# Engineering a Minibinder Against a Bacterial Histone-Domain Protein

The target was a bacterial transcription factor CBF/NF-Y/archaeal histone domain-containing protein: MPEALSITKPGTVETFMKANTDLRIAADALKEFQKQLDTLALSITKEAAKQAQAADRTTIMAADVKAAMTAVTGSTSDLPYLFRQLEKLTAKETADLSTLIQKWISTH

The starting binder had 86 residues: SMLEMIVARLLIELIRAIRAFRAGGGTDRATRRFMRALRSIRRELREVLRLMEESGDPEYRETMRGIRRTLEIIDNLLDPLEAAAQ

Predicted structure:
């Protein structure tokens, strides 16, 4: 019988939580933690798909997942990475962007 | 911080917009959509930069430099497109 999909098993979640705190963990807290992780994983998946689609790809790449995690959680640890990605994407040496802009300008 | 989180989201939106414009192949529709996205992102980045400057928090120094460089990139993309569209 198929069970509802979850990215975690309750035993794994409990073991992880207990390894990282001295506090006791209520059973309903464990269930809620697992539910929130599933919700987060779904949000990351959906956002990563949007990133791939924006790049006209049908494959989610690692960079899409990184961008999705930042967007969903708002983590600022990725700011230097994002600035570097933007610099690479707009670099003169990879000139596709400049060419498209100039072509549009020449017809207007 | 909340401001830094907003910057991260705006950069992701900007990267997404640039990739979508390239995938659209420079069509009029793709270009106009790109211009709208650039204007929106520029407006929000300017506001975040203003708030960071007003805070005086030295922890924002590197991020503010990145925002200013990003605004330069946006202007370099948007200015010629806006001139041609008029």
């Amino acid at each position: 019988m198929p069970e509802a999909l979850s990215i975690t098993k309750p035993g794994t979640v409990e073991t992880f939580m207990k390894a990282n705190t001295d506090l006791r963990i209520a059973a309903d807290a464990l269930k809620e933690f697992q539910k929130q992780l599933d919700t987060l994983a779904l949000s990351i998946t959906k956002e990563a798909a949007k990133q791939a689609q924006a790049a006209d790809r049908t494959t989610i790449m690692a960079a899409d997942v990184k961008a999705a995690m930042t967007a969903v959680t708002g983590s600022t640890s990725d700011l230097p990475y994002l600035f570097r990605q933007l610099e690479k994407l707009t670099a003169k040496e990879t000139a596709d962007l400049s060419t498209l802009i100039q072509k549009w300008i020449s017809t207007h | 911080s909340m401001l830094e989180m907003i910057v991260a989201r705006l950069l992701i939106e900007l990267i997404r917009a640039i990739r979508a414009f390239r995938a659209g192949g420079g069509t009029d529709r793709a270009t106009r959509r790109f211009m709208r996205a650039l204007r929106s992102i520029r407006r929000e980045l300017r506001e975040v930069l203003r708030l960071m400057e007003e805070s005086g928090d030295p922890e924002y120094r590197e991020t503010m430099r990145g925002i200013r460089r990003t605004l330069e990139i946006i202007d370099n993309l948007l200015d010629p497109l806006e001139a041609a569209a008029q």

The site was largely helical. It included a nonpolar stretch running from the target's Leu79 through Leu86 and Leu97 to Trp104, along with the acidic Glu47, Glu87, Glu93 and Asp96. The binder met it mainly with the first and third of its three helices.

Every structure and outcome here was computed, with nothing measured at the bench. Each trial made one or more swaps in the incumbent, the best design so far, and was judged against it.

## Trial 1: F21I

The predicted verdict on F21I was reduced binding. Phe21, in binder helix 1, had rested against the target's Leu97, Leu100 and Ile101, whereas isoleucine only grazed the two leucines. The smaller, branched side chain probably could not cover this nonpolar patch as the ring had. The incumbent stayed.

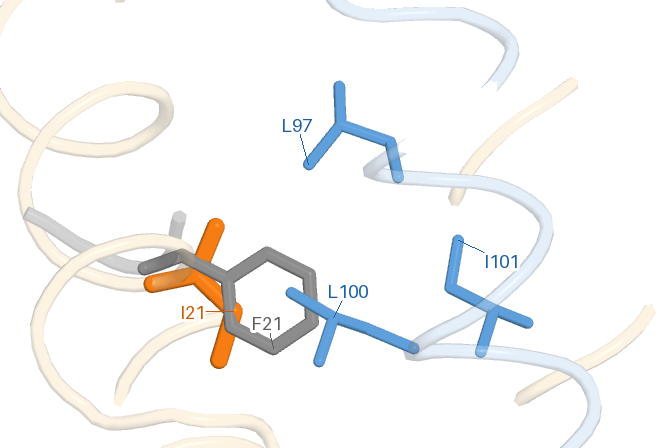
F21I is shown with the old side chain in gray, the new one in orange, and target residues Leu97, Leu100 and Ile101 in blue. Here and below, any dashes link polar atoms that lie close in one sampled model; the description keeps to bonds found in a majority of the models.

## Trial 2: L77M and A85G

The L77M/A85G variant was modelled as roughly affinity-preserving. In helix 3, Met77 traded the target's Leu97 for Thr90 and Ile101, while position 85 remained at the fringe of target Trp104. New contacts elsewhere with the target's Lys103 and Trp104 brought no clear advantage, and neither swap was kept.

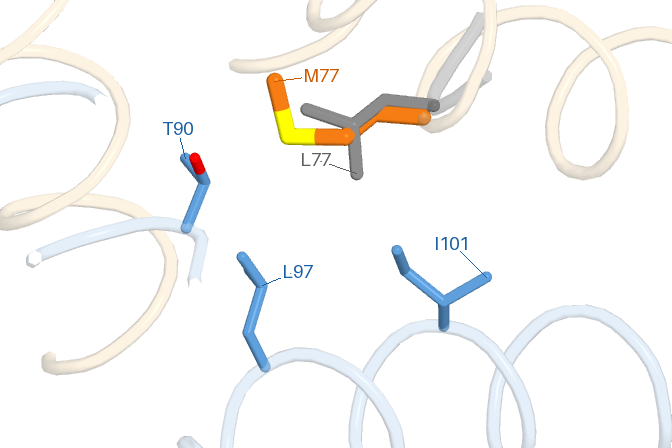
L77M appears with target Thr90, Leu97 and Ile101.

## Trial 3: M5A, A30S and T70S

Together, M5A, A30S and T70S had little effect on predicted binding. Ala5 gave up most of methionine's contact with target Gly74 and Thr76, Ser70 drew back from target Leu86, and position 30 in helix 2 stayed out of the interface. The lost contacts may have been dispensable, or offset as binder Arg32 settled against target Trp104. The incumbent remained.

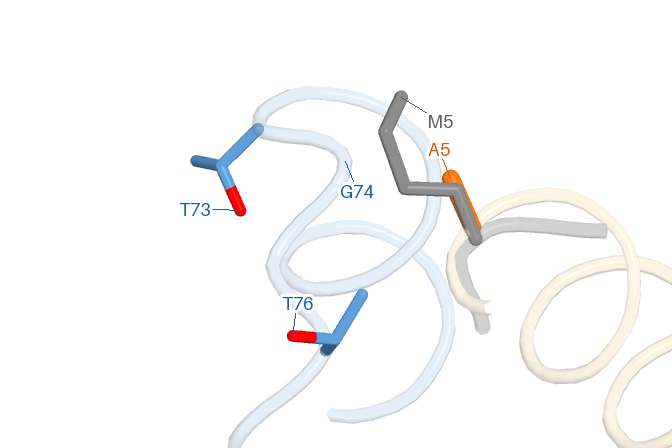
M5A is shown beside target Thr73, Gly74 and Thr76.

## Trial 4: R9L and I12F

For the R9L/I12F variant, binding was predicted to deteriorate. In helix 1, Ile12 had nestled among the target's Ala67, Thr70, Ala71 and Leu82, but phenylalanine retained only Leu82, suggesting that the ring fitted poorly. Position 9 made no lasting contact either way, although its swap could not be cleared of blame. Both were discarded.

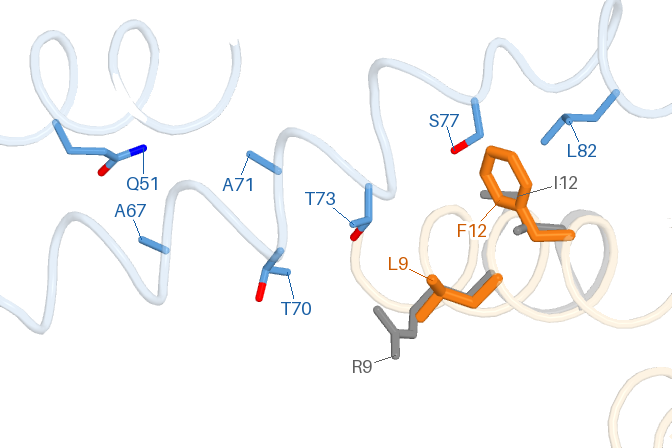
I12F and R9L appear with target residues including Ala67, Thr70, Ala71 and Leu82.

## Trial 5: R22L and R32Y

Swapping in R22L and R32Y gave a stronger predicted binder. In helix 1, Arg22 had formed a salt bridge with target Asp96 and touched Leu97; leucine instead lay against Glu93, Asp96 and Leu97. In helix 2, Tyr32 leaned on target Trp104, which arginine had only skimmed.

An exposed salt bridge is often worth little because water competes for both charges, so nonpolar and aromatic contact may have outweighed it. Neither swap could be credited alone, and the pair entered the incumbent.

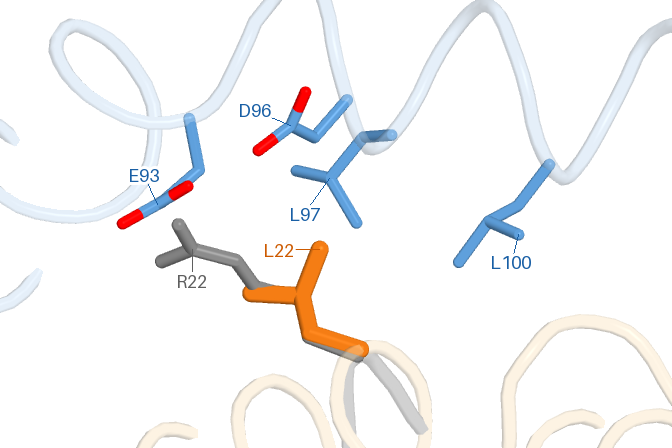
R22L is shown near target Glu93, Asp96, Leu97 and Leu100, with the old binder laid onto the new pose.

## Trial 6: I18Y

Here I18Y sharply lowered predicted binding. Ile18, in helix 1, had sat against target Leu89 and Leu97. The variant could not be placed reliably, so its contacts were unknown. A large ring with a polar hydroxyl plausibly did not fit between the leucines, and the swap was rejected.

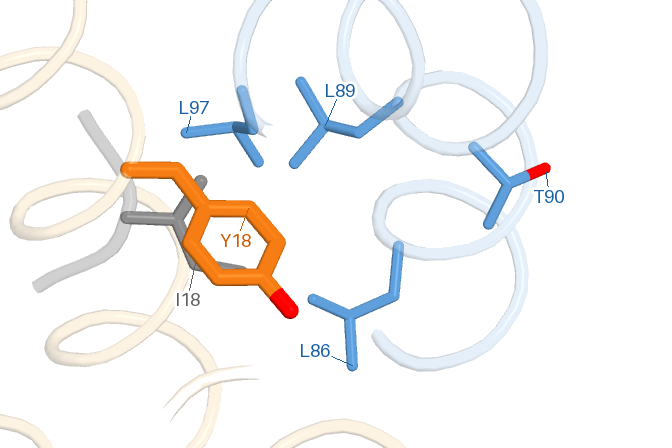
I18Y appears among target Leu86, Leu89, Thr90 and Leu97.

## Trial 7: A8K, G26W and T31V

The computed verdict on A8K, G26W and T31V was greatly reduced binding. Where Ala8 in helix 1 had made only glancing contacts, lysine reached target Leu82 and formed a salt bridge with Asp78. Trp26, in a binder loop, met target Leu100, and Val31 preserved threonine's contact with target Trp104.

These contacts did not explain the loss. Crowding at position 8 or removal of a flexible loop glycine might have contributed. The incumbent stood.

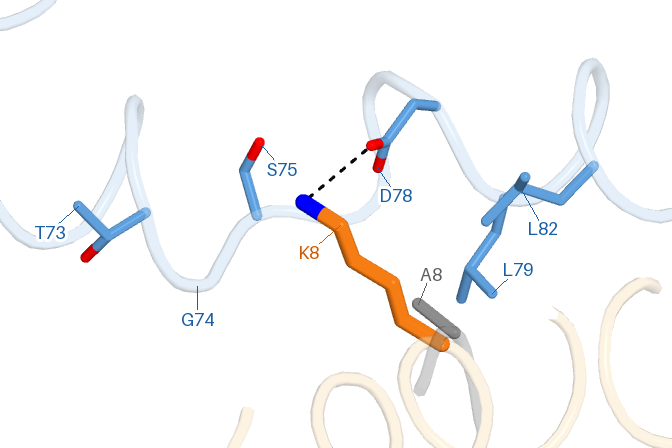
A8K is shown with target residues including Gly74, Asp78 and Leu82.

## Trial 8: E4I, G66I and I73M

The E4I/G66I/I73M variant was modelled as strongly affinity-lowering. Previously, Glu4 had touched target Thr76 and Leu79, Gly66 had brushed target Phe83, and Ile73 had met target Leu86. No trustworthy arrangement emerged afterward. Reshaping helix 3 at two positions facing the target may have spoiled the fit, but no single cause was isolated. All three swaps were dropped.

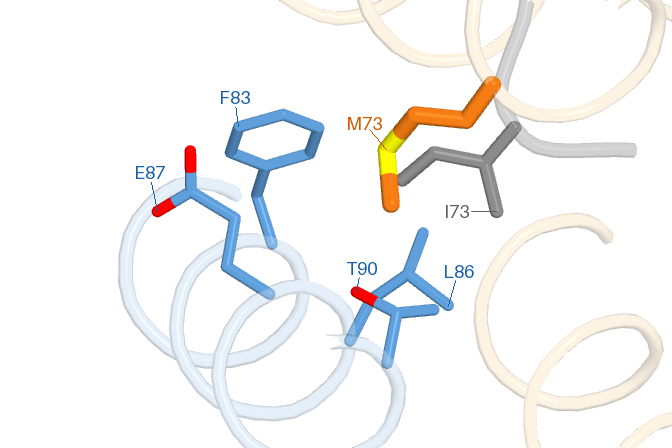
I73M appears beside target Phe83, Leu86, Glu87 and Thr90.

## Trial 9: M35A

M35A had essentially no effect on predicted binding. Met35, in helix 2, had only just reached target Trp104, and alanine made no stable contact. The long side chain apparently contributed little to the interface. The incumbent was retained.

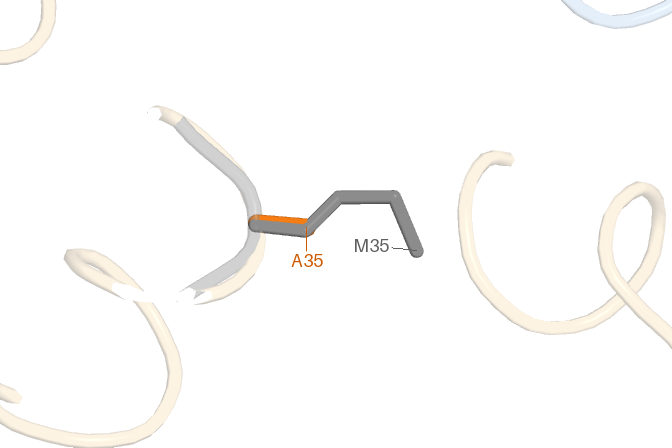
M35A is shown with the old binder laid onto the new pose and no target residue near enough to draw.

## Trial 10: E4Q and R9G

For the E4Q/R9G variant, computed binding deteriorated. Gln4 kept glutamate's contacts with target Thr76 and Leu79, Gly9 lost arginine's faint touch on target Ala71, and binder Ile15 parted from target Gln85. Glycine may have destabilized helix 1, or the lost charges may have mattered. Neither swap was kept.

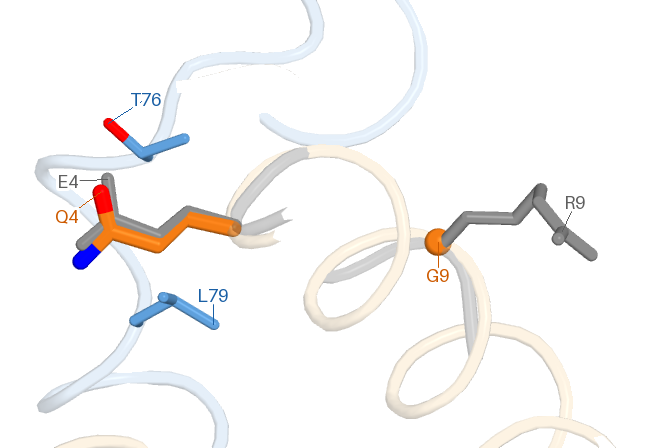
E4Q and R9G appear with target Thr76 and Leu79, the old binder overlaid on the new pose.

## Trial 11: T70S

Swapping in T70S alone strengthened predicted binding. The binder's Thr70, in helix 3, had pressed against target Leu86, whereas serine only brushed Phe83 and Leu86. No new close contact explained the gain, although removing a methyl group may have eased crowding. In trial 3, the accompanying swaps or the earlier background might have masked this benefit. Ser70 joined the incumbent.

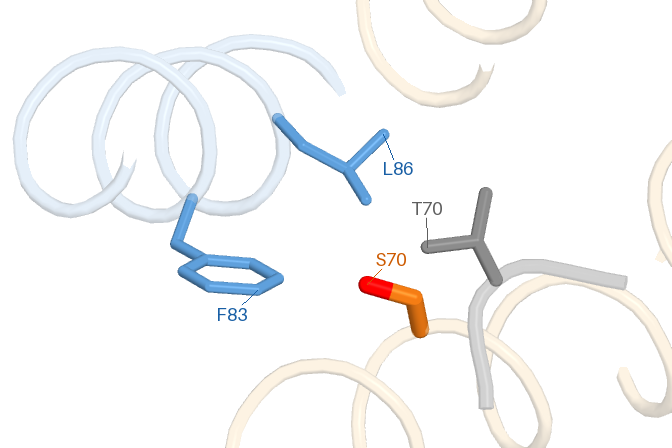
T70S is shown beside target Phe83 and Leu86.

## Trial 12: M5P, I15M and D79N

Here M5P, I15M and D79N raised predicted binding. In helix 1, Met15 kept isoleucine's contacts with target Gln85 and Leu86 and extended to Leu89. Pro5 gave up methionine's contact with target Thr76, while binder position 79 remained outside the interface. The flexible reach of Met15 offered the simplest explanation, though it was never tested alone. All three swaps were carried forward.

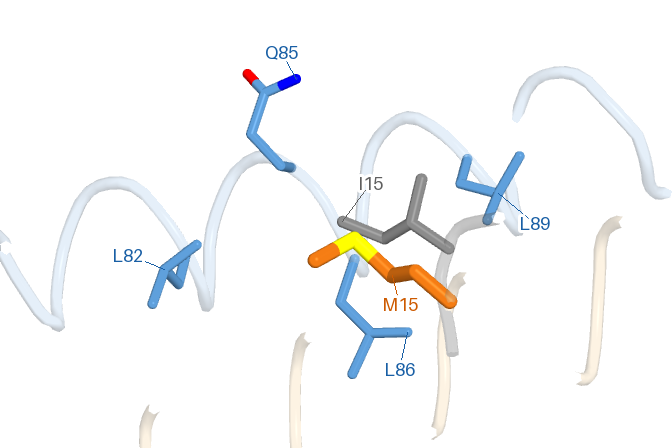
I15M appears with target Leu82, Gln85, Leu86 and Leu89.

## Trial 13: R19Y, F21L and I73A

The predicted verdict on R19Y, F21L and I73A was severely reduced binding. Arg19 had lain against target Leu89, Phe21 against target Leu97 and Leu100, and Ile73 against target Leu86. The variant's position on the target was uncertain. Shrinking two nonpolar side chains probably removed useful surface, echoing F21I, although Tyr19 could also have interfered. The incumbent stayed.

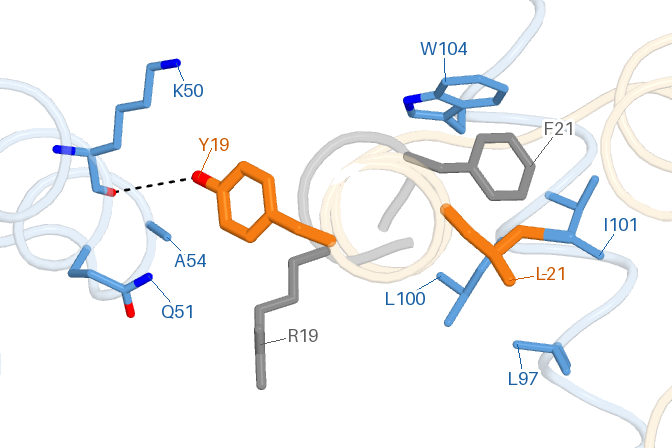
F21L and R19Y are shown with target residues including Gln51, Ala54, Leu97 and Leu100.

## Trial 14: A8M and T31V

The A8M/T31V variant was modelled as affinity-lowering. Met8 exchanged alanine's contact with target Gly74 for Leu79 and Leu82. Val31 still met target Trp104, but backbone hydrogen bonds from binder Gly25 to target Lys103 and from binder Leu81 to Trp104 disappeared, even as other contacts with Trp104 formed.

Bulk at position 8 may have shifted the binder. However, T31V accompanied both A8K and A8M, so it remained a suspect too. The pair was discarded.

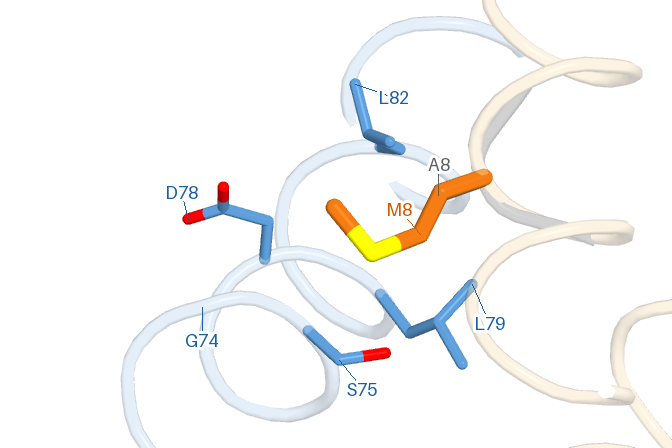
A8M appears near target Gly74, Leu79 and Leu82, with the old binder overlaid on the new pose.

## Trial 15: L22R and Y32R

L22R and Y32R greatly weakened predicted binding. Restoring the original arginines gave position 22 salt bridges with target Glu93 and Asp96 but cost its contact with Leu97, while position 32 largely withdrew from target Trp104. As in trial 5, nonpolar and aromatic contact seemed to matter more than charge pairing. Leu22 and Tyr32 stayed.

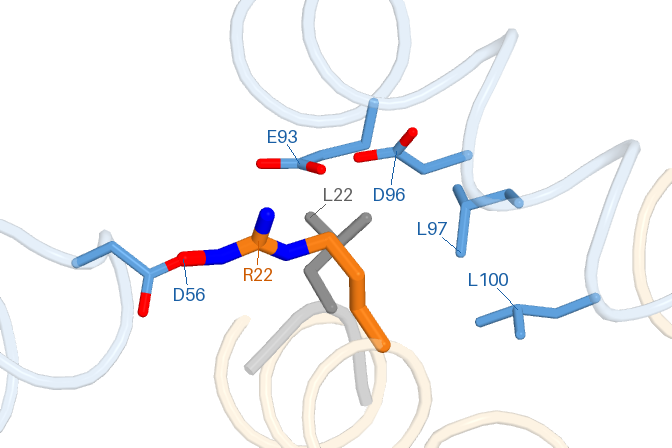
L22R is shown with target residues including Glu93, Asp96 and Leu97.

## Trial 16: A8G

For the A8G variant, predicted binding persisted about unchanged. Glycine lost alanine's contact with target Gly74 and only skimmed Leu79 and Leu82. Position 8 apparently tolerated a smaller residue, but the incumbent kept alanine.

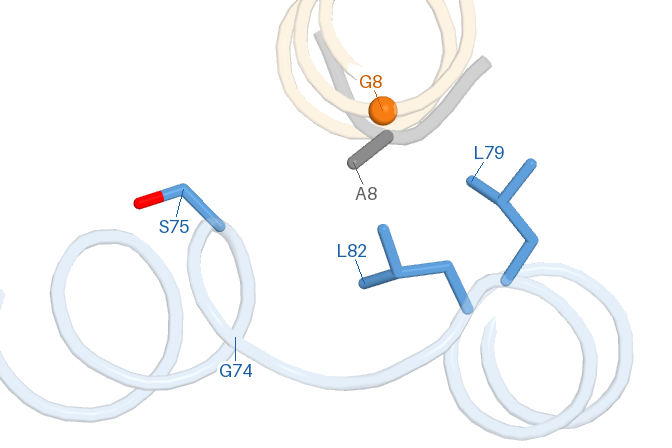
A8G appears beside target Gly74, Ser75, Leu79 and Leu82.

## The final design: M5P, I15M, R22L, R32Y, T70S and D79N

The best design overall was the incumbent from trial 12: SMLEPIVARLLIELMRAIRAFLAGGGTDRATYRFMRALRSIRRELREVLRLMEESGDPEYRETMRGIRRSLEIIDNLLNPLEAAAQ

Its predicted binding was far better than that of the starting design, and its interface was modelled with confidence.

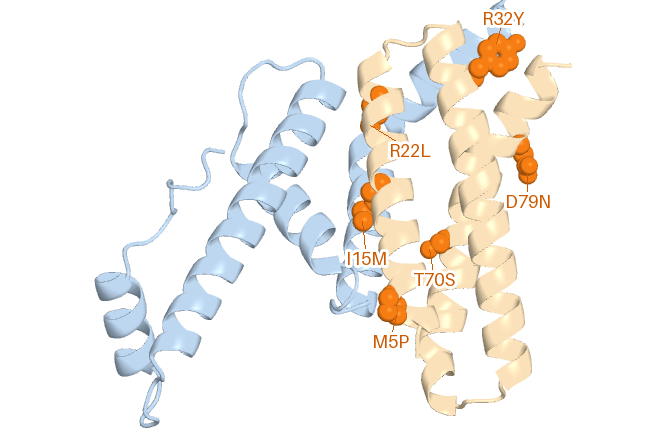
The final complex is shown with the target in pale blue, the binder in pale orange, and side chains that differ from the start as orange spheres.

## What this target wanted from a binder

The predictions favored a nonpolar face on helix 1, with binder Leu11, Ile12, Leu14, Met15, Ile18 and Phe21 covering the target's leucine-rich stretch from Leu82 to Leu100. They preferred leucine at 22 and tyrosine at 32, as a pair, to arginines, and serine to threonine at 70. Binder Ile73 met target Leu86, while binder Asp28, Thr31, Tyr32 and Leu81 gathered around target Trp104. Salt bridges from binder Arg16 and Arg69 to target Glu47 and Glu87 persisted but were never tested.

The predictions argued most directly against tyrosine at 18 and against losing the ring at 21. Combined swaps suggested, less certainly, keeping position 8 small, position 12 aliphatic, and the binder's Glu4, Arg9, Gly26, Thr31, Gly66 and Ile73 intact. Added salt bridges did not rescue the variants that carried them, and well-fitted nonpolar side chains appeared to count for more.